User: The target is a DUF1311 domain-containing protein from an unclassified Bacillus, possibly just one domain of it.

Target sequence: MESKKNNTESPNTKNNEETNASKKNTSSPVLGEKAKYIIKLNEIKKSLGEFDKVLETGTQVEMGQAYGEIFTRWDNALNDIYGTLEKQLSANEMDRLREEQREWIIYRDETAQKESLKFEGGTMESLEYISIQARITEERCYDLVEGHMN

Starting minibinder: MSELVERLVRKAFAKLRREGIDNLDPEEARRKGREVARRAIERKEALGGSEREVYAFAYFVLRNFLRRLARRAR

This is the structural model for those sequences.
């Protein structure tokens, strides 16, 4: 279960671009992991502006595709954060986090289902479902960084 | 159209308030929200949506637009 085989790529692969983005403050101390991840998450949030038009004026199919990509971007970030926490937290802290993450997945998916059922069938249910999954996953990324990183 | 748009805007703002989102400029956000809602209504009506389907779709689009606007206002 701990042998992660997570593609052998390290979480540090993406940090170079975020480090370059912070070069304007070169007289400052080296950024900690919390600050680097907050910058990275904020850049992801900014990047989602490319979907604004389709989410406002697109078809339901196009909106679903957009929310699916938004979800994927946040899910990738969440996995990156989680991998970094595995390296940083004590064994006991990480065991608690694994339990919290399993419970959080259930919470996310049950919340998305409960809210989507309020749309009484059709394509609006699936659209609401993925939109809520994306939003809750974004929130979890920020929660883990703020609550567990230095 | 106008009554429906105002109802949708009121509903969406009430939802955001219940979610703790209160950082929108009310004048600007309502103006933009009315435009978004109107366009969503027109599109869903053109596709033959029932009154209920139009309301649900326009609410979804409007509410999520306002959420995006609020996240960027921070």
């Amino acid at each position: 279960m701990e042998s992660k085989k997570n593609n052998t790529e390290s979480p540090n692969t993406k940090n170079n671009e975020e480090t370059n983005a912070s070069k304007k403050n070169t007289s400052s101390p080296v950024l900690g992991e919390k600050a680097k991840y907050i910058i990275k998450l904020n850049e992801i949030k900014k990047s989602l502006g490319e979907f604004d038009k389709v989410l406002e004026t697109g078809t339901q199919v196009e909106m679903g595709q957009a929310y699916g990509e938004i979800f994927t971007r946040w899910d990738n970030a969440l996995n990156d954060i989680y991998g970094t926490l595995e390296k940083q937290l004590s064994a006991n802290e990480m065991d608690r986090l694994r339990e919290e993450q399993r419970e959080w997945i259930i919470y996310r998916d049950e919340t998305a289902q409960k809210e989507s059922l309020k749309f009484e069938g059709g394509t609006m249910e699936s659209l609401e479902y993925i939109s809520i999954q994306a939003r809750i996953t974004e929130e979890r990324c920020y929660d883990l960084v703020e609550g567990h990183m230095n | 159209m106008s009554e429906l748009v105002e109802r949708l805007v009121r509903k969406a703002f009430a939802k955001l308030r219940r979610e703790g989102i209160d950082n929108l400029d009310p004048e600007e956000a309502r103006r933009k929200g009315r435009e978004v809602a109107r366009r969503a209504i027109e599109r869903k009506e053109a596709l033959g949506g029932s009154e209920r389907e139009v309301y649900a779709f326009a609410y979804f689009v409007l509410r999520n637009f306002l959420r995006r606007l609020a996240r960027r206002a921070r």

Expert: All structures and effects on binding here are computed predictions, not measurements.

User: Binder R39 forms a salt bridge with target E56, while binder R68 bridges to target D52 and rests against L55. How does R39V/R68M rate?

Expert: Very harmful, most likely. The model cannot place this mutant reliably. Neither replacement can pair with a carboxylate, which may explain the predicted loss.

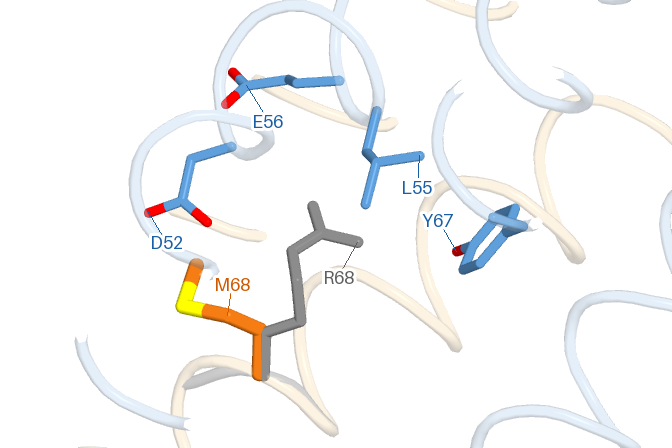
R68M overlaid on the earlier pose near target D52, L55 and E56, with the old side chain gray, the new one orange and target residues blue. Throughout, dashed lines are the polar contacts of just the one model drawn; the text goes by what most predictions agree on, which may be fewer bonds.

User: Binder R43 grazes target T57 and G58, and binder F60 nestles among target Y67, F119, M124, L127, E128 and S131. Is R43N/F60Y likely to gain or lose affinity?

Expert: It is predicted to lose a great deal, and no trustworthy pose emerges. A hydroxyl may be awkward in that largely nonpolar pocket, though R43N could also be responsible.

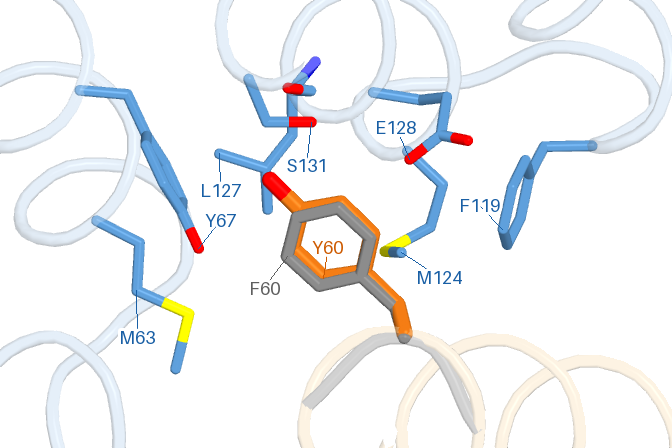
F60Y overlaid on the earlier pose among target Y67, F119, M124 and L127.

User: Is F57W/R68G harmful or helpful? Binder F57 lies against target Q60, M63 and M124, and R68 pairs with target D52.

Expert: Very harmful, the prediction says. Tryptophan keeps those neighbors, but glycine hardly reaches D52. Binder K44 and R71 also lose their bonds to target Q60 and E138, and new salt bridges elsewhere apparently cannot compensate.

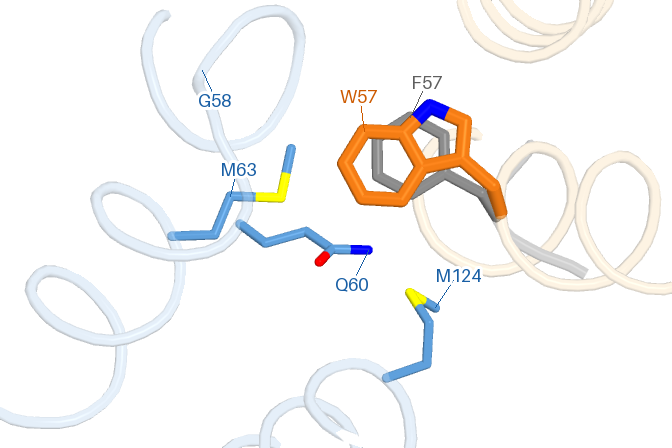
F57W beside target Q60, M63 and M124.

User: Binder E19 brushes target R135, and binder A56 touches target F119. Rate E19D/A56D.

Expert: Beneficial, by prediction, so this becomes the working design. Binder D19 has no lasting contact and D56 still touches F119, which leaves the gain unexplained.

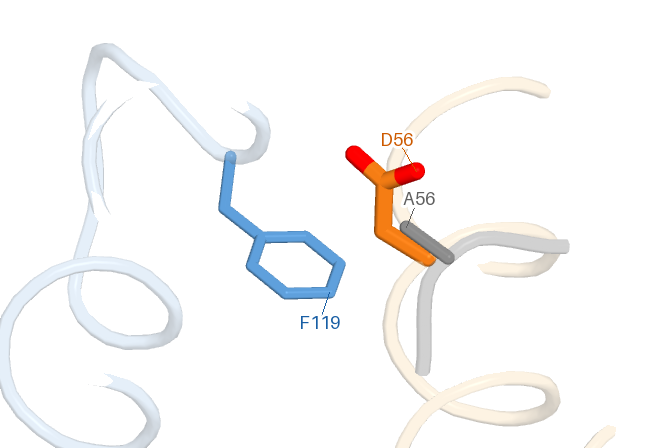
A56D next to target F119.

User: Binder R52 now skims target K118, while R68 holds target D52 and L55. Would R52T/R68E gain or lose affinity?

Expert: A large loss is expected. Neither new residue keeps a stable contact. Glutamate puts a negative charge near the target's acidic D52 and E56, probably turning attraction into repulsion.

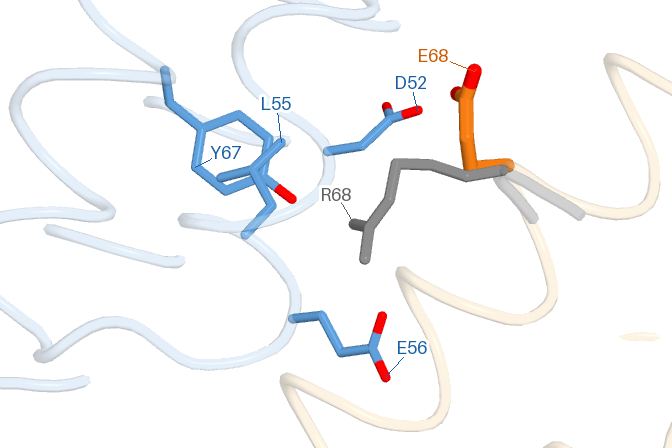
R68E near target D52, L55 and E56.

User: Binder R43 lies along target T57 and hydrogen-bonds to the E56 backbone, and binder R72 pairs with target D52. Does R43M/R72M harm or help?

Expert: It appears very harmful in the model, which finds no convincing pose. Methionine offers neither arginine's charge nor its hydrogen-bond donors, so either mutation could matter.

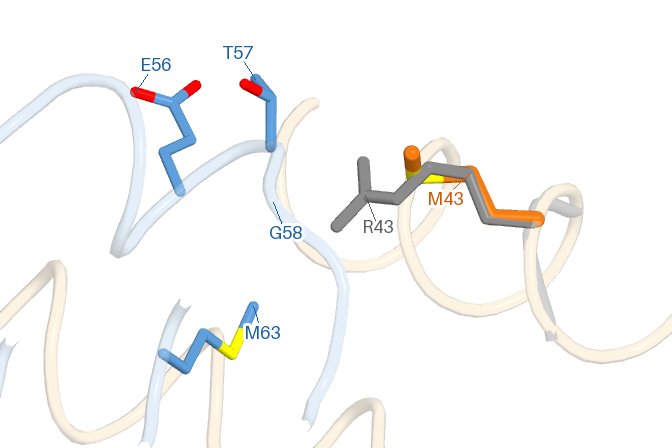
R43M overlaid on the earlier pose near target E56, T57 and G58.

User: Binder R68 pairs with target D52, and binder R71 touches target K45 and bridges to E138. How would you rate R68Y/R71Y?

Expert: Strongly harmful, as modelled. The tyrosines hydrogen-bond to D52 and K45 respectively, but both original salt bridges disappear, as does binder R72's bridge to D52. Neutral hydrogen bonds seem a poor substitute around that aspartate.

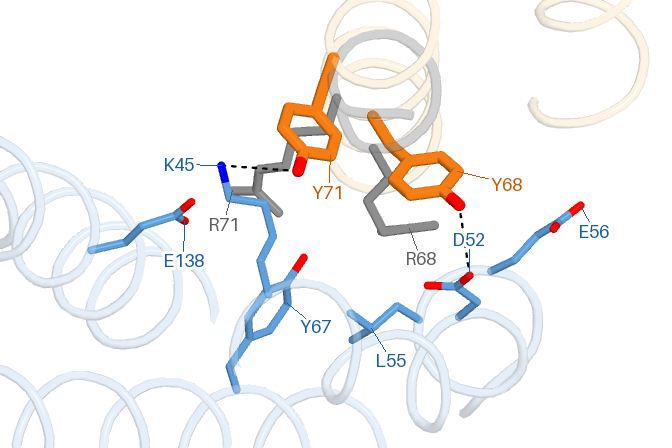
R68Y and R71Y near target K45, D52 and E138.

User: Binder R67 sits against target R135, a like charge, and R71 contacts target K45 and E138. Should R67Y/R71S gain or lose affinity?

Expert: It is predicted to gain, and both mutations join the working design. The binder's new Y67 leans on R135, which also pairs with binder D19. S71 hydrogen-bonds to K45 and E138. Removing positive charge beside R135 and K45 plausibly helps, although binder K15 now lies near R135.

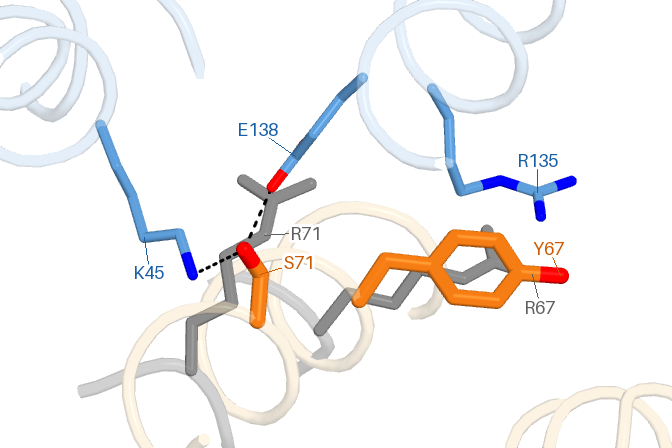
R67Y and R71S with target K45, R135 and E138.

User: Binder K44 hydrogen-bonds to target Q60, and binder D56 touches target F119. Is K44A/D56N harmful or helpful?

Expert: Neither, apparently: predicted binding holds, and the working design stays. Alanine lets go of Q60, while asparagine still meets F119. That hydrogen bond and the aspartate's charge both look dispensable.

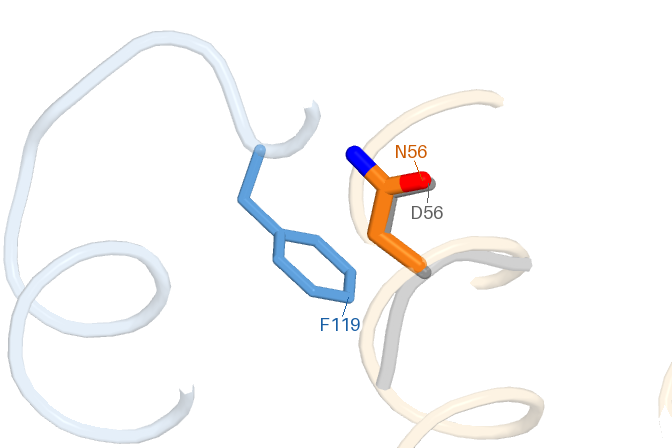
D56N beside target F119.

User: Rate R68K/S71W. Binder R68 contacts target D52 and L55, and S71 hydrogen-bonds to target K45 and E138.

Expert: Most likely very harmful. Lysine bridges to target D52 and E56 but leaves L55, and tryptophan rests on K45 without serine's hydrogen bonds. Positive charge alone may be insufficient at 68, or the bulky ring may be the problem.

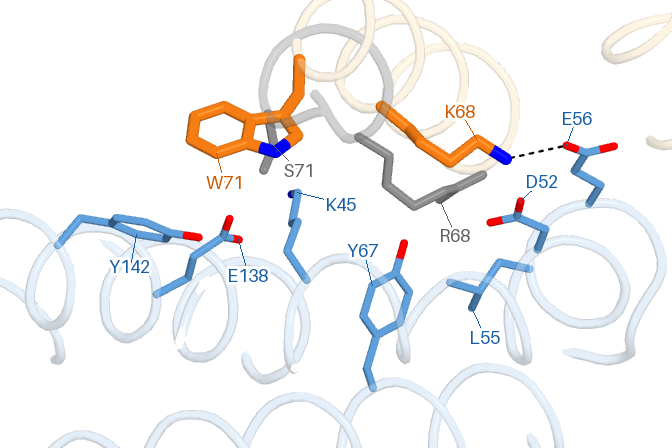
R68K and S71W near target K45, D52, E56 and E138.

User: Binder R43 now hydrogen-bonds to the backbone of target E56, T57 and G58, and binder R52 pairs with target E120. Would R43K/R52K gain or lose affinity?

Expert: Likely neither; predicted affinity holds, and the working design is unchanged. K43 still bonds to the T57 and G58 backbone, while K52 only skims target K118 and E120. The E120 salt bridge probably contributes little.

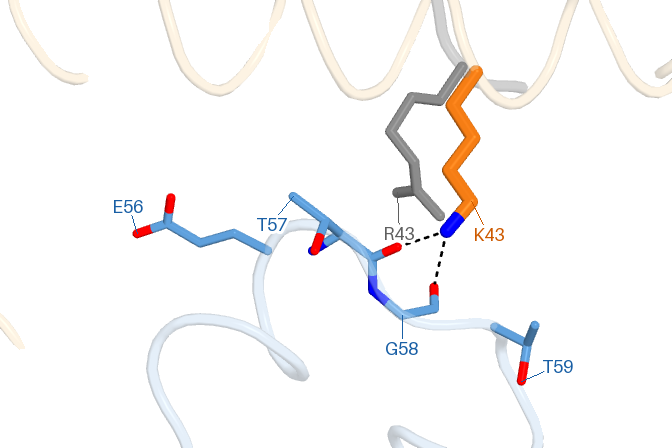
R43K by target E56, T57 and G58.

User: Binder D19 pairs with target R135, and F60 fills the pocket around target M124 and L127. Is D19N/F60Y harmful or helpful?

Expert: Harmful, according to the prediction. Asparagine gives up the salt bridge. Tyrosine stays in the pocket and hydrogen-bonds to the L127 backbone, but trades contact with target Y67 for F119. Both mutants carrying F60Y fare worse, suggesting that phenylalanine fits better, though neither isolates it.

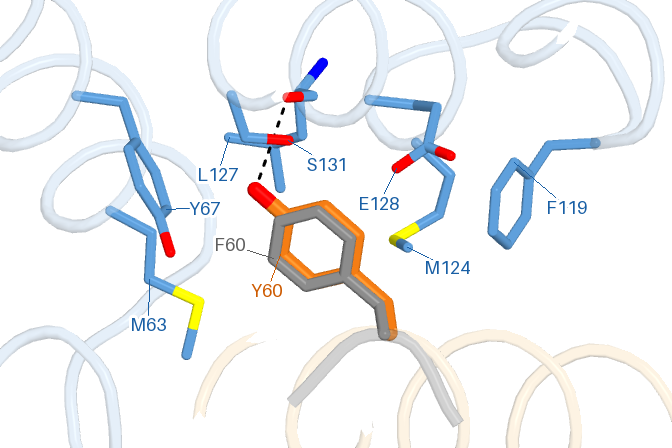
F60Y among target Y67, F119, M124 and L127.

User: Binder R43 bonds to the target backbone around T57, and binder F57 contacts target Q60 and M63. What is your rating for R43I/F57Y?

Expert: Beneficial, most likely, and the working design takes both mutations. Isoleucine sits against T57, while tyrosine keeps M63 and hydrogen-bonds to the target's G58 backbone, perhaps taking over the arginine's role. Binder F60 also gains contact with M63, although D19 loses its salt bridge.

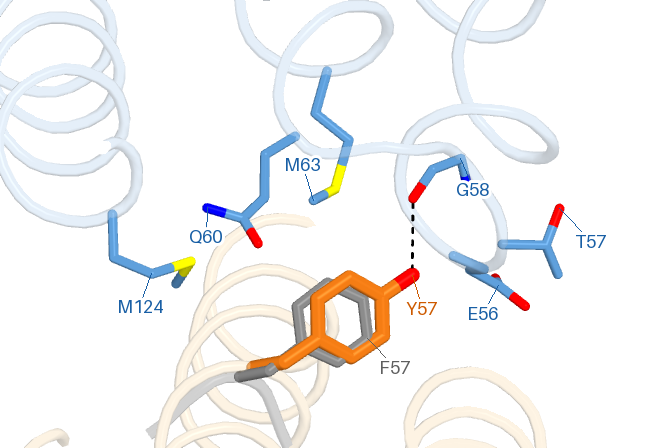
F57Y near target G58, Q60 and M63.

User: Binder K15 lies near the like-charged target R135, and R68 still contacts target D52 and L55. Is affinity likely to rise or fall with K15E/R68F?

Expert: It is expected to fall sharply, and the pose is uncertain. Glutamate ought to suit R135, so suspicion falls on phenylalanine, which cannot pair with D52.

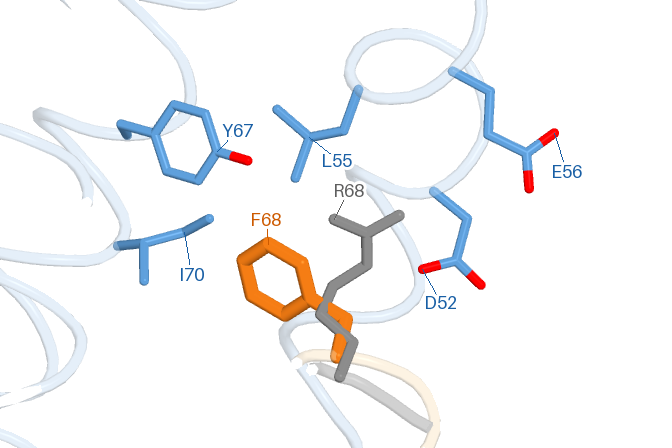
R68F near target D52, L55 and E56.

User: Binder I43 rests on target T57, and R68 bridges to target D52. Does I43E/R68Y harm or help?

Expert: Considerable harm is predicted, with no dependable placement. The mutant removes a positive charge and adds a negative one along an acidic stretch of the target, a likely mismatch.

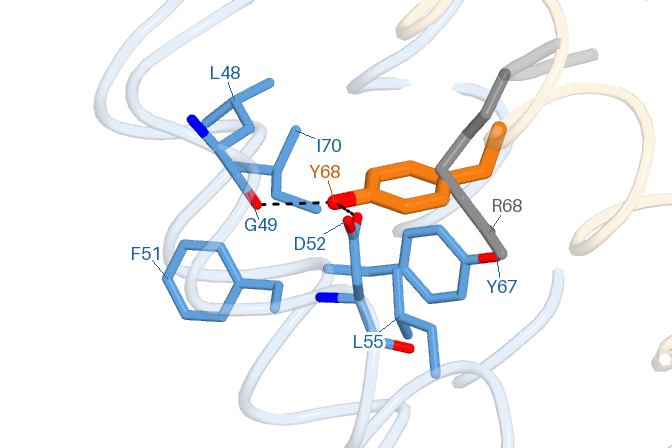
R68Y near target L48, D52 and L55.

User: Binder R68 and R72 both pair with target D52, and they touch target L55 and K45 respectively. Rate R68I/R72Y.

Expert: Very harmful, in the model's estimate, and it settles on no reliable pose. Isoleucine could suit L55, but D52 loses its positive partners, which probably matters more.

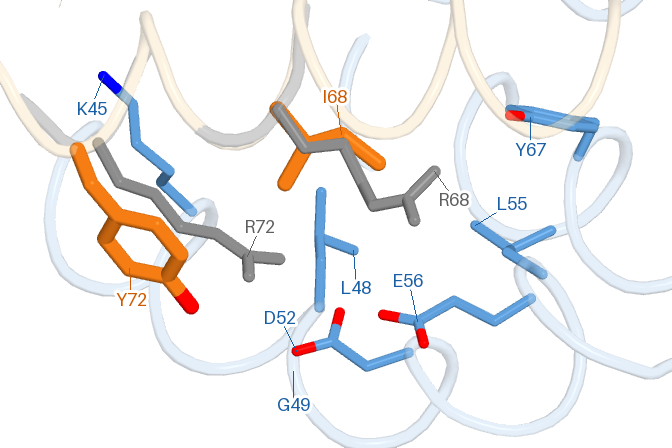
R68I and R72Y overlaid on the earlier pose near target K45, D52 and L55.

User: Binder F65 grazes target E56, and R68 contacts target D52 and L55. Should F65W/R68H gain or lose affinity?

Expert: The prediction is a heavy loss. Tryptophan lies against E56, and histidine touches target L48 and L55 and hydrogen-bonds to D52. Being mostly neutral, histidine probably cannot replace the salt bridge. Binder I43 and Y57 also slip off target T57 and M63.

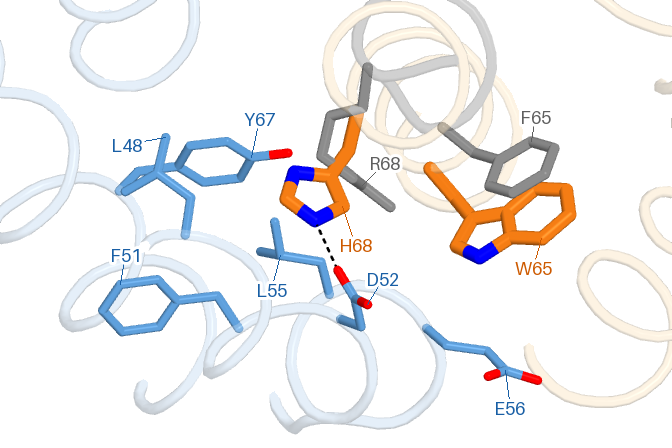
R68H and F65W near target L48, D52, L55 and E56.

User: Which design comes out best, and what does this target want?

Expert: The best is the working design carrying E19D/R43I/A56D/F57Y/R67Y/R71S, predicted to bind far better than the start, with a confidently modelled interface.

Final sequence: MSELVERLVRKAFAKLRRDGIDNLDPEEARRKGREVARRAIEIKEALGGSEREVYDYAYFVLRNFLYRLASRAR

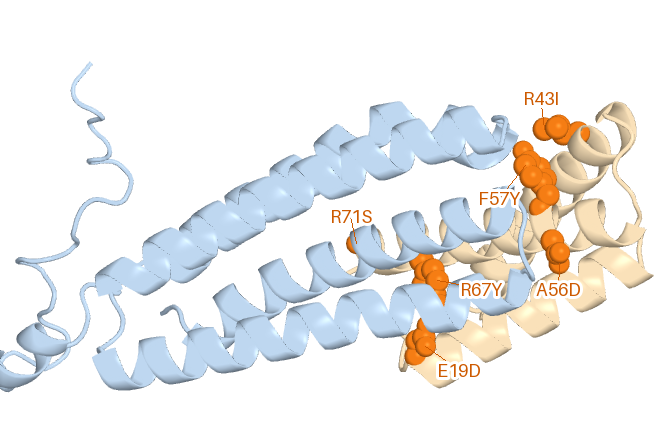
The final complex, with the target pale blue, the binder pale orange and side chains that differ from the start as orange spheres.

The predictions favor arginine at binder position 68, where it both pairs with target D52 and lies against L55. Every mutant replacing it does far worse, although each carries a second mutation. Binder R72, R39 and R63 add salt bridges to target D52, E56 and E128, with less evidence for their individual importance.

At the center, the predictions favor binder F60 among target M63, Y67, M124 and L127, with binder Y57 reaching the G58 backbone and I43 against T57. Near the target's basic R135 and K45, they favor neutral side chains: tyrosine at binder 67 and a small hydrogen-bonding serine at 71. These gains come in pairs, so credit is shared. Binder positions 44, 52 and 56 look more tolerant.

The predictions argue against removing positive charge or adding acids opposite target D52 and E56 and, more tentatively, against a hydroxyl at binder 60 or a bulky ring at 71.